Scientist: The target is L-dopachrome isomerase from Flavonifractor: MPCIVMYTNVEVPKEKAEELKKALVVSWEKLPGKSERWLMTTIRDNTTMFFGGKDTPAAFVNFKILGSLGRENCEILNEEFLTDVSQVLGIQKERIFVAHDECPSWGWVKN

The starting nanobody, numbered sequentially along its chain, is: QVQLQESGGGLVQAGGSLRVSCAASGRPVSNLSMAWFRQAPGKEREFLAAMLMPGEKEYGDSVRGRFTISRDYAKNSVDLQLDGLRPEDTAVYYCAATDQFYDEPKEEYFDYWGQGTQVTVSS

In silico complex, binder last:
């Protein structure tokens, strides 16, 4: 169960949010056996955010997953998601961070 | 580190039933994708069934409708109910697992393998 949770102090209109989601999905699907089927993407725009003492454009991507990806795949996604956010939202790469949470517990409707 | 132990193999008459079980240690089965394969002497390993992390089940064509995969959270196992057994079902049955998230069961995705359990179906 993968979930992309992005926070940014930038306004993200609907058209940009759809563009960003599409880019993040393409990046996710570069990994073996990954598809949009179970992927949740959430975007919190206009969030109060400081980095280095400044409130200039910034973003934080928290990627949550049940199970693991392995170190190499996490490094691929870090670069891919950072680039996607920078290109779509125009945020400087130095003000974008990506973190991974391997969640030991995940609740859903089970058969 | 995940360890897998199969059990429940044996000798059964044609048309009979058998239940094989794969107990996992080191991780909850909810955090694993698990699958059953079999291999008869002189044949390639054949995919039988998988239980993916989300709980989706997939079956090989040769066993669809006869075999049923299930999770047992209390025993931390994935079980395969073998019904309508035929002599051609005679093989070593292997359990496999991965702790990486995949939404399809390819053999090369599985990192952990059990030693196998023999199922023999007499005519």
């Amino acid at each position: 169960m993968p979930c992309i949770v992005m926070y940014t102090n930038v306004e993200v209109p609907k058209e940009k949010a759809e563009e960003l989601k599409k880019a993040l999905v393409v990046s996710w699907e570069k990994l073996p056996g990954k598809s949009e089927r179970w992927l949740m993407t959430t975007i919190r725009d206009n969030t109060t955010m400081f980095f280095g003492g400044k409130d200039t454009p910034a973003a934080f991507v928290n990627f949550k997953i049940l199970g693991s990806l392995g170190r190499e795949n996490c490094e691929i996604l870090n670069e891919e998601f950072l680039t996607d956010v920078s290109q779509v939202l125009g945020i400087q790469k130095e003000r974008i961070f990506v973190a991974h949470d391997e969640c030991p517990s995940w609740g859903w409707v089970k058969n | 580190q995940v360890q897998l132990q199969e059990s429940g193999g044996g000798l059964v008459q044609a048309g009979g039933s058998l239940r094989v079980s794969c107990a996992a240690s080191g991780r909850p089965v909810s955090n694993l994708s698990m699958a059953w394969f079999r291999q008869a002497p002189g044949k390639e390993r054949e995919f039988l069934a998988a239980m993916l992390m989300p709980g989706e089940k997939e079956y090989g064509d040769s066993v669809r409708g006869r075999f049923t995969i299930s999770r047992d959270y209390a025993k931390n196992s994935v079980d395969l109910q073998l019904d309508g057994l035929r002599p051609e079902d005679t093989a070593v049955y292997y359990c496999a697992a991965t702790d990486q998230f995949y939404d399809e069961p390819k053999e090369e995705y599985f990192d952990y393998w059990g030693q196998g359990t023999q199922v023999t179906v007499s005519s």

Colleague: All structures and binding outcomes here are computed predictions, not measurements.

Scientist: What does P54V in the binder's CDR2 do? The proline rests against the target's M1 and W38, and its backbone hydrogen-bonds to W108.

Colleague: Predicted affinity increases, so this becomes the parent sequence. Valine keeps both packing partners but loses the hydrogen bond. Binder N31 gains packing against target P104, and binder F101 against target W28. Removing the proline ring may let the loops settle closer.

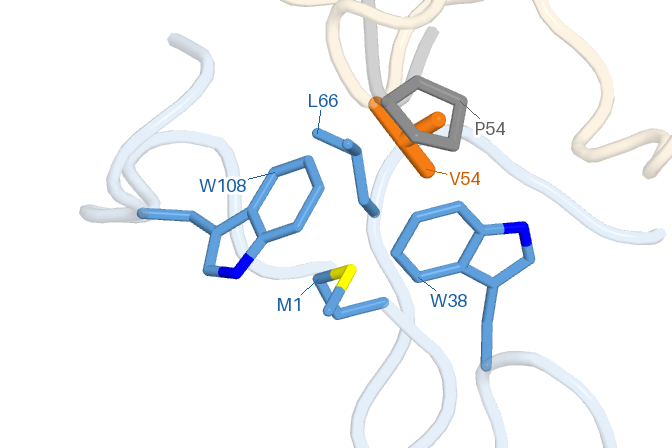
P54V near target M1, W38 and W108, with the old side chain gray, the new one orange and target residues blue. Dashes in these pictures mark polar contacts in a single prediction; the text counts only contacts that most of the models share.

Scientist: How about N31D+V54P? N31, in CDR1, lies against target P104 and hydrogen-bonds to its backbone, while V54 touches M1 and W38.

Colleague: That is predicted to be very damaging, with no reliable binding pose. Since proline merely restores the starting residue, suspicion falls on aspartate, which cannot donate a hydrogen bond to a backbone carbonyl as asparagine can.

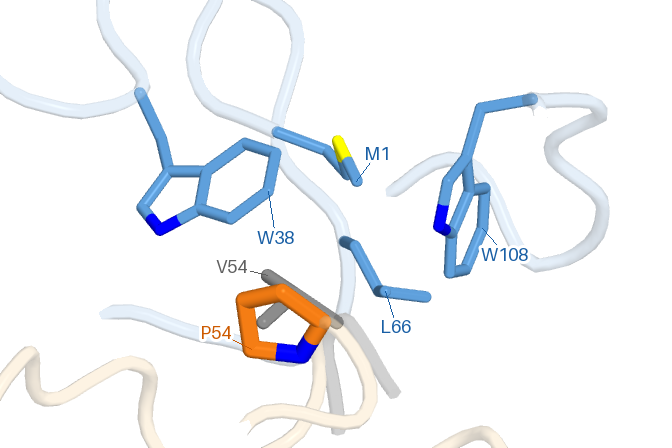
The V54P substitution beside target M1, W38, L66 and W108.

Scientist: In CDR3, Y102 lies against the target's P32. What happens with Y102R?

Colleague: It is expected to hurt. Arginine hydrogen-bonds to the P32 backbone, but brings a positive charge near target K34, and binder F101 loses contact with W28. Repulsion and lost ring packing probably outweigh the new bond.

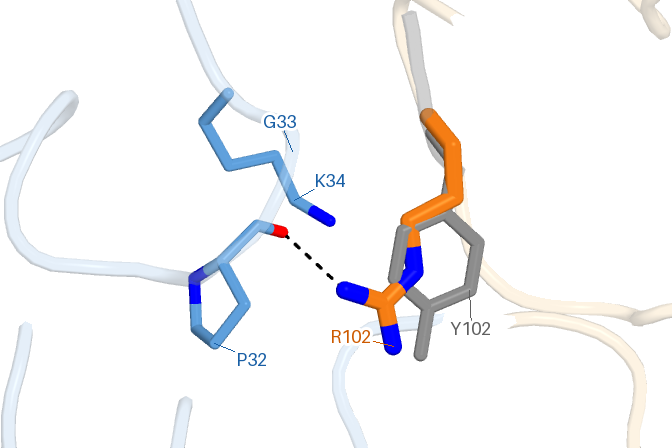
Y102R with target P32, G33 and K34.

Scientist: Consider V54S+F101N. V54 touches target M1 and W38. F101, in CDR3, sits among P2, W28, K34, W38 and I65, with backbone hydrogen bonds to K34 and S68.

Colleague: Predicted affinity decreases sharply, and no convincing complex emerges. Both substitutions put small polar groups against largely hydrophobic surfaces. Losing the ring seems the bigger risk, but their effects cannot be separated.

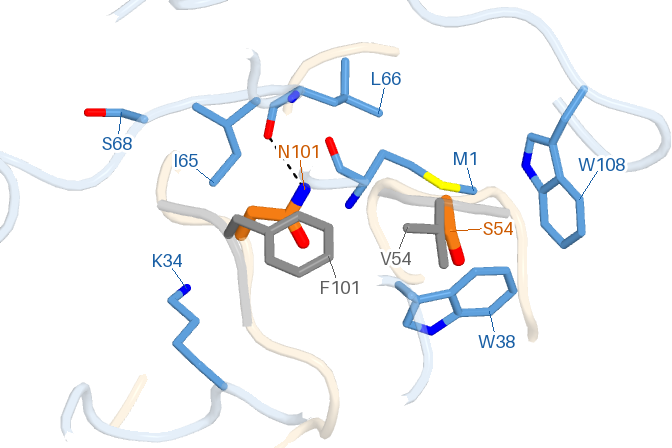
V54S+F101N amid target M1, K34, W38, I65 and S68.

Scientist: And M53N+Y102F? M53, in CDR2, covers target L66 and G67, and Y102 meets P32.

Colleague: The pair is expected to hurt badly, leaving the binder's placement uncertain. Asparagine is shorter and more polar than methionine, so it may cover L66 poorly. Phenylalanine removes only a hydroxyl, though that could matter too.

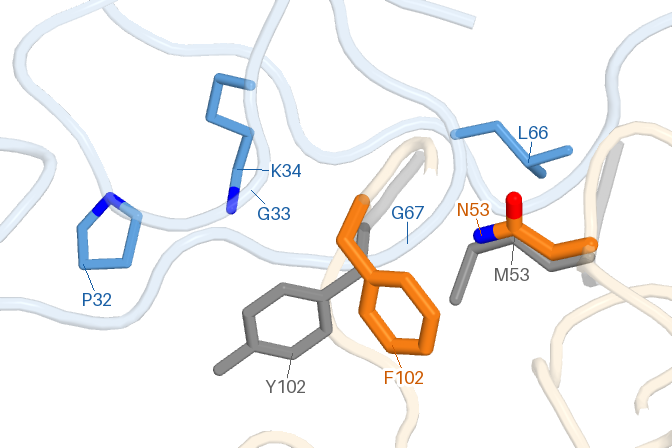
M53N+Y102F near target P32, L66 and G67.

Scientist: What about D103E in CDR3? The aspartate touches target G33 and K34, and hydrogen-bonds backbone to backbone with G33 and to both the backbone and side chain of S35.

Colleague: This is predicted to be advantageous and joins P54V in the parent sequence. Glutamate keeps those bonds and adds packing against S35 and W38, plausibly through its extra methylene. Binder Q100 gains contact with L69, and Y109 shifts from G33 to P32, although V54 lets go of M1 and E56 of W38.

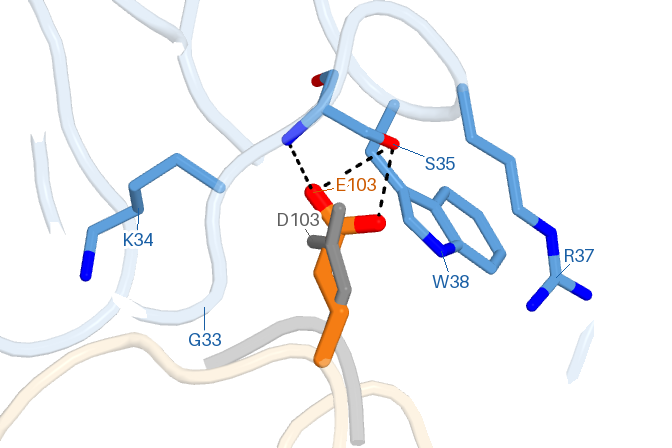
D103E alongside target G33, K34, S35, R37 and W38.

Scientist: So Y109, in CDR3, now leans on target P32. How does Y109L fare?

Colleague: Predicted affinity decreases steeply. Leucine makes no lasting target contact, and binder D99 loses a hydrogen bond to S68, although Q100 gains packing there. The tyrosine may also support the loop's shape, since its one target contact hardly explains so large a loss.

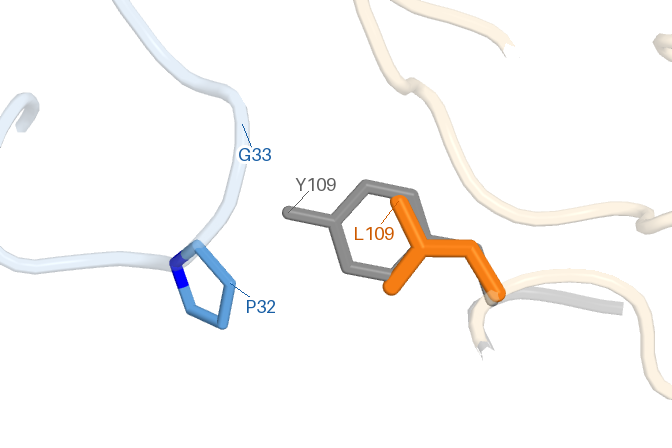
Y109L near target P32 and G33.

Scientist: Take V54D+F101Y. V54 touches target W38, and F101 fills the pocket of P2, W28, K34, W38, I65 and L66.

Colleague: The candidate is predicted to be damaging. Aspartate touches W38 and hydrogen-bonds to it. Tyrosine keeps the backbone bonds and reaches M1, but loses W38 and L66, and binder E103 also loses W38. Either the charge or the hydroxyl could be unwelcome in these nonpolar surroundings.

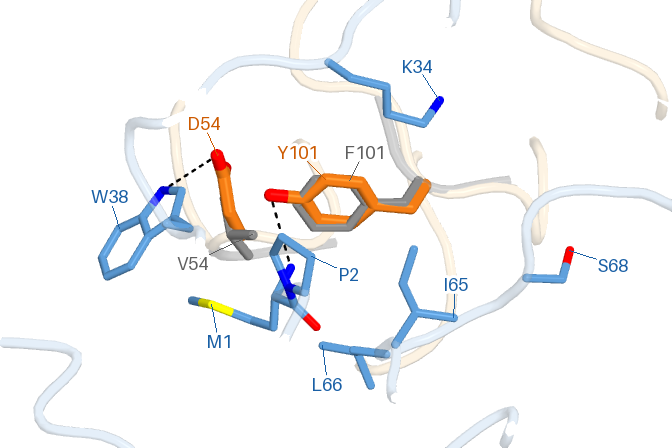
V54D+F101Y with target M1, P2, W38, I65 and L66.

Scientist: What does E103Y do? The glutamate runs along target G33, K34, S35 and W38, hydrogen-bonding to G33 and S35.

Colleague: It is expected to hurt severely, and the binder has no dependable pose. A rigid ring probably cannot fit where the slender glutamate does, or reproduce its bonds to S35.

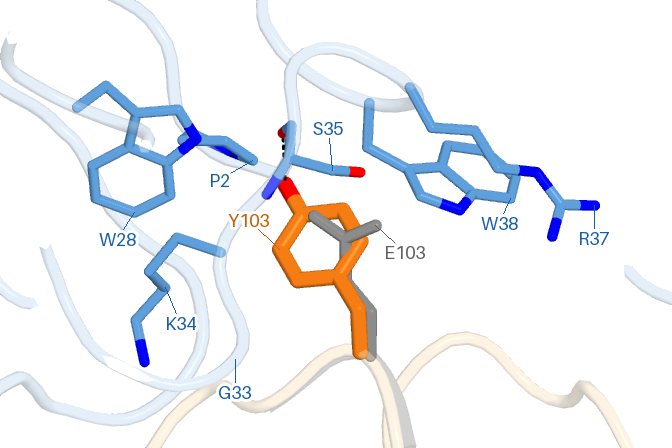
E103Y by target G33, K34, S35, R37 and W38.

Scientist: And E103S+E104L? E103 holds target G33 and S35, while its CDR3 neighbour E104 only grazes G33.

Colleague: Together they are predicted to be highly damaging, with no trustworthy arrangement of the complex. Serine has less reach than glutamate, and the pair removes two negative charges near target K34 and R37. Either substitution could contribute.

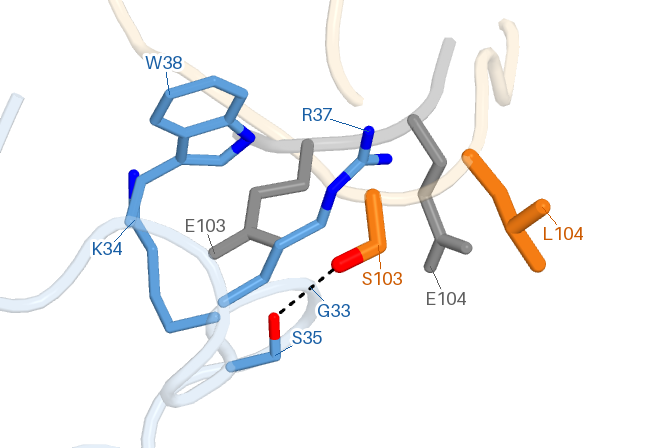
E103S+E104L beside target G33, K34, S35, R37 and W38.

Scientist: Q100, in CDR3, rests on the target's L69. What comes of Q100V?

Colleague: Predicted affinity decreases. Valine still touches L69, and binder V54 regains M1, so the contacts don't explain the loss. Branching close to the backbone might suit this loop less well.

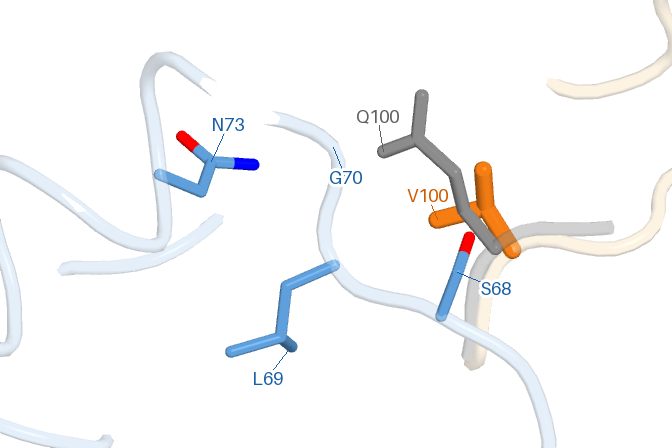
Q100V near target S68, L69, G70 and N73.

Scientist: How about E56R+E103D? E56, in CDR2, forms a salt bridge with target R37, and E103 bonds to G33 and S35 while reaching W38.

Colleague: This is expected to hurt a great deal. Arginine replaces the salt bridge with a like charge beside R37. Aspartate keeps the hydrogen bonds but sheds the packing, and binder F101 loses its packing against K34. Returning to aspartate undoes an earlier gain, and repulsion probably deepens the loss.

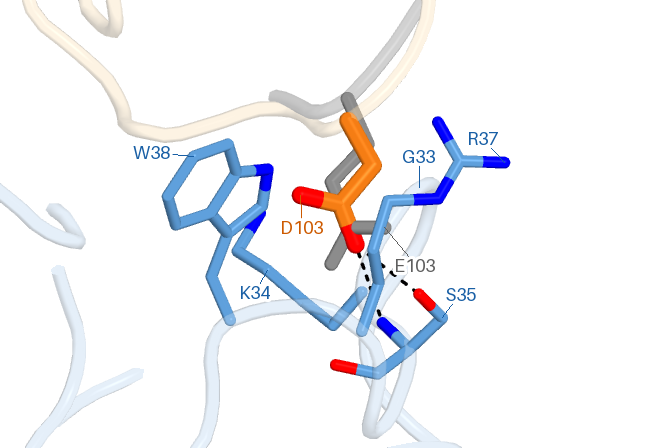
The E103D substitution with target G33, S35, R37 and W38.

Scientist: D99, in CDR3, hydrogen-bonds through its backbone to both the backbone and side chain of target S68. What happens with D99Y?

Colleague: It is predicted to be damaging. Tyrosine lies against S68 and keeps the bond between backbones, but the other bond disappears. Its bulk may nudge the loop out of alignment.

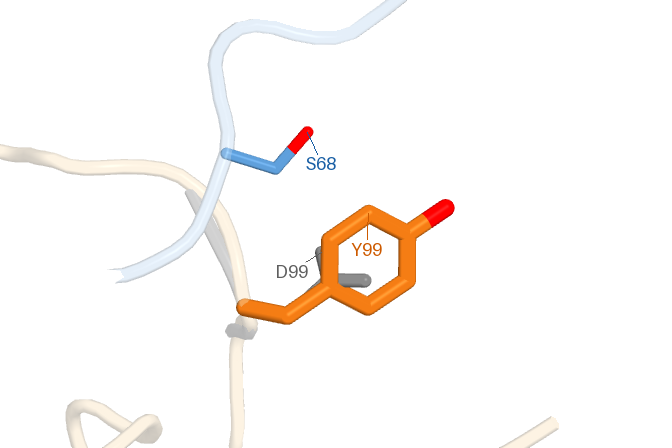
D99Y next to target S68.

Scientist: What about E103F, replacing the glutamate that spans target G33 to S35 and touches W38?

Colleague: Predicted affinity decreases drastically, and no credible pose remains. Phenylalanine offers no side-chain hydrogen bond to S35. Together with the tyrosine result, this suggests the site accommodates aromatic rings poorly.

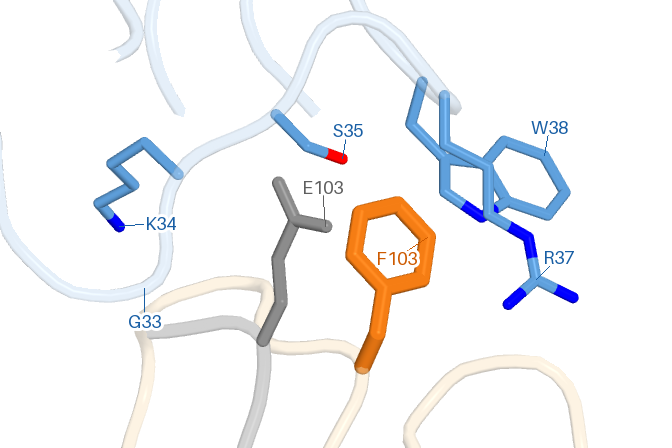
E103F among target G33, K34, S35, R37 and W38.

Scientist: And D99N, where the aspartate's backbone bonds to target S68?

Colleague: It is predicted to be tolerated, with essentially no change, so the parent sequence keeps aspartate. Asparagine preserves both hydrogen bonds. Size and shape seem to matter more here than charge.

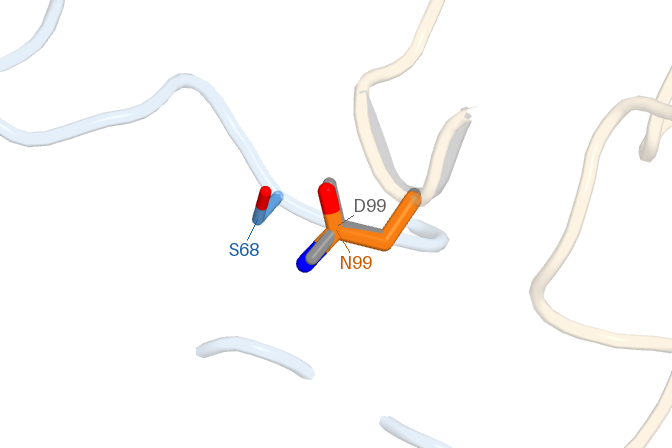
D99N beside target S68.

Scientist: V54 sits against the target's W38. How does V54M do?

Colleague: Predicted affinity stays about level, and valine remains. Methionine touches W38 and finds no further partner, so its extra length apparently adds little.

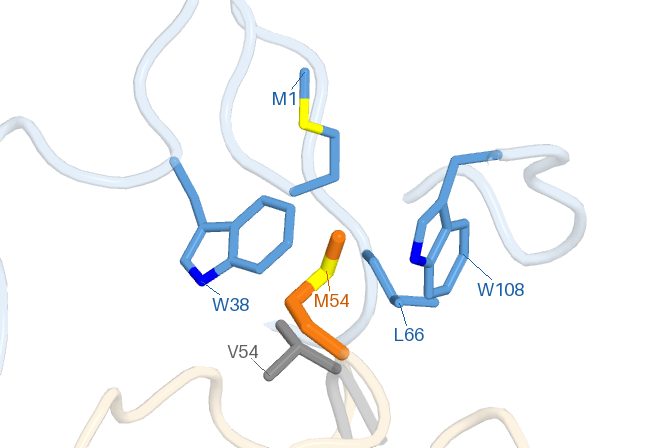
V54M near target M1, W38, L66 and W108.

Scientist: Consider F101W+E104M. F101 contacts target P2, W28, K34, W38, I65 and L66, while E104 just brushes G33.

Colleague: The pair is expected to help, and both enter the parent sequence. Tryptophan retains all those partners and the backbone bonds to K34 and S68, and also reaches M1. Methionine settles against G33. Fuller filling of the pocket is a plausible reason, but neither substitution can take the credit alone.

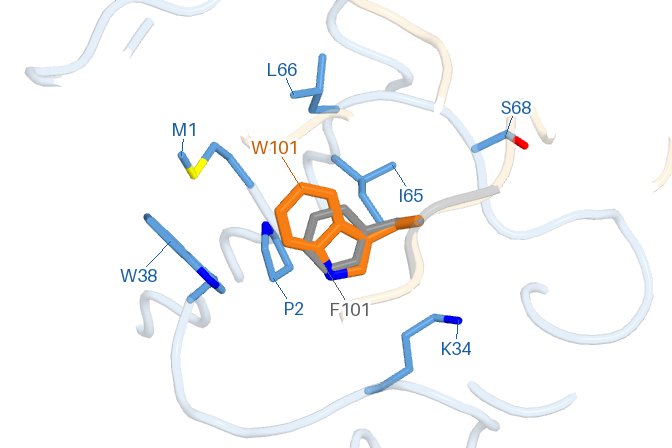
The F101W substitution amid target M1, P2, K34, W38, I65 and L66.

Scientist: What does E103S do by itself in this parent sequence? The glutamate touches target K34, S35 and W38, and hydrogen-bonds to G33 and S35.

Colleague: It is expected to hurt. Serine still bonds to G33 and the S35 side chain, but loses the S35 backbone bond and the packing, probably because it is too short. New contacts from binder E56 to W38, and from Y102 and Y109 to G33, don't compensate. A pose survives, so leucine may have contributed to the earlier E103S+E104L result, although the parent sequence differs.

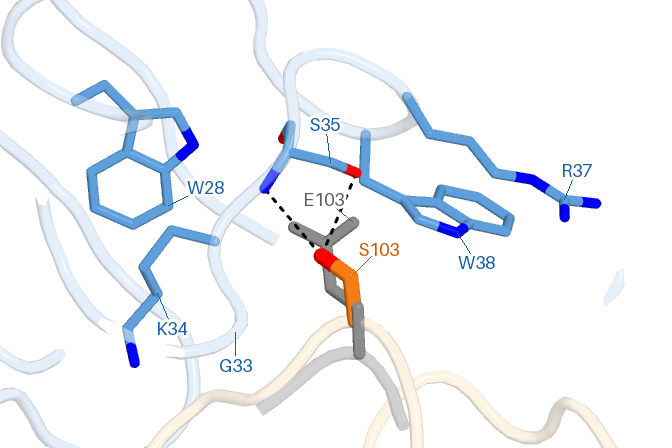
E103S with target G33, K34, S35, R37 and W38.

Scientist: Which design comes out best overall?

Colleague: The one carrying P54V+F101W+D103E+E104M. Its predicted affinity is far above that of the starting nanobody, and its interface is modelled with confidence: QVQLQESGGGLVQAGGSLRVSCAASGRPVSNLSMAWFRQAPGKEREFLAAMLMVGEKEYGDSVRGRFTISRDYAKNSVDLQLDGLRPEDTAVYYCAATDQWYEMPKEEYFDYWGQGTQVTVSS

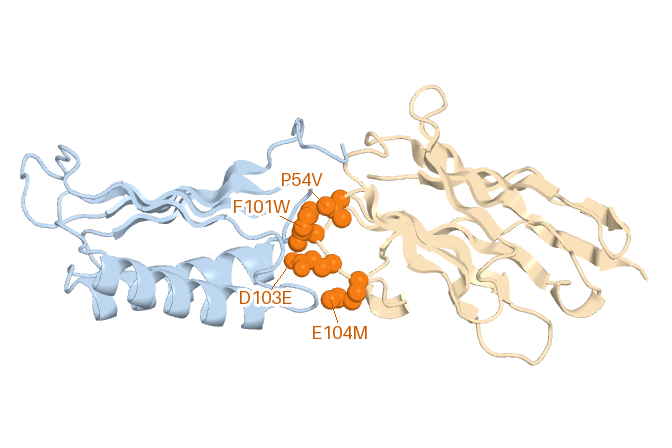
The whole final complex, with the target pale blue, the binder pale orange and side chains that differ from the start as orange spheres.

Scientist: What does this target want from a binder?

Colleague: The predictions favor a large hydrophobic ring at binder position 101, filling the pocket lined by target M1, P2, W28, K34, W38, I65 and L66. At 103 they favor glutamate, which both hydrogen-bonds to S35 and reaches W38. Backbone bonds from 99, 101 and 103 pin CDR3 to target S68, K34 and G33, and either aspartate or asparagine suits 99.

Around that core, they favor a hydrogen-bond donor at binder 31 for target P104, valine or methionine at 54 against W38, and an acid at 56 facing R37. Glutamine at 100 and tyrosine at 102 and 109 are worth keeping, even though Y109 is not among the best design's contacts. Methionines at 53 and 104 cover target L66 and G33, but the evidence for them comes only from paired substitutions.

The predictions argue against positive charges facing target K34 or R37, aromatic or shortened side chains at binder 103, bulk at 99 and, less certainly, polar groups in the hydrophobic pocket.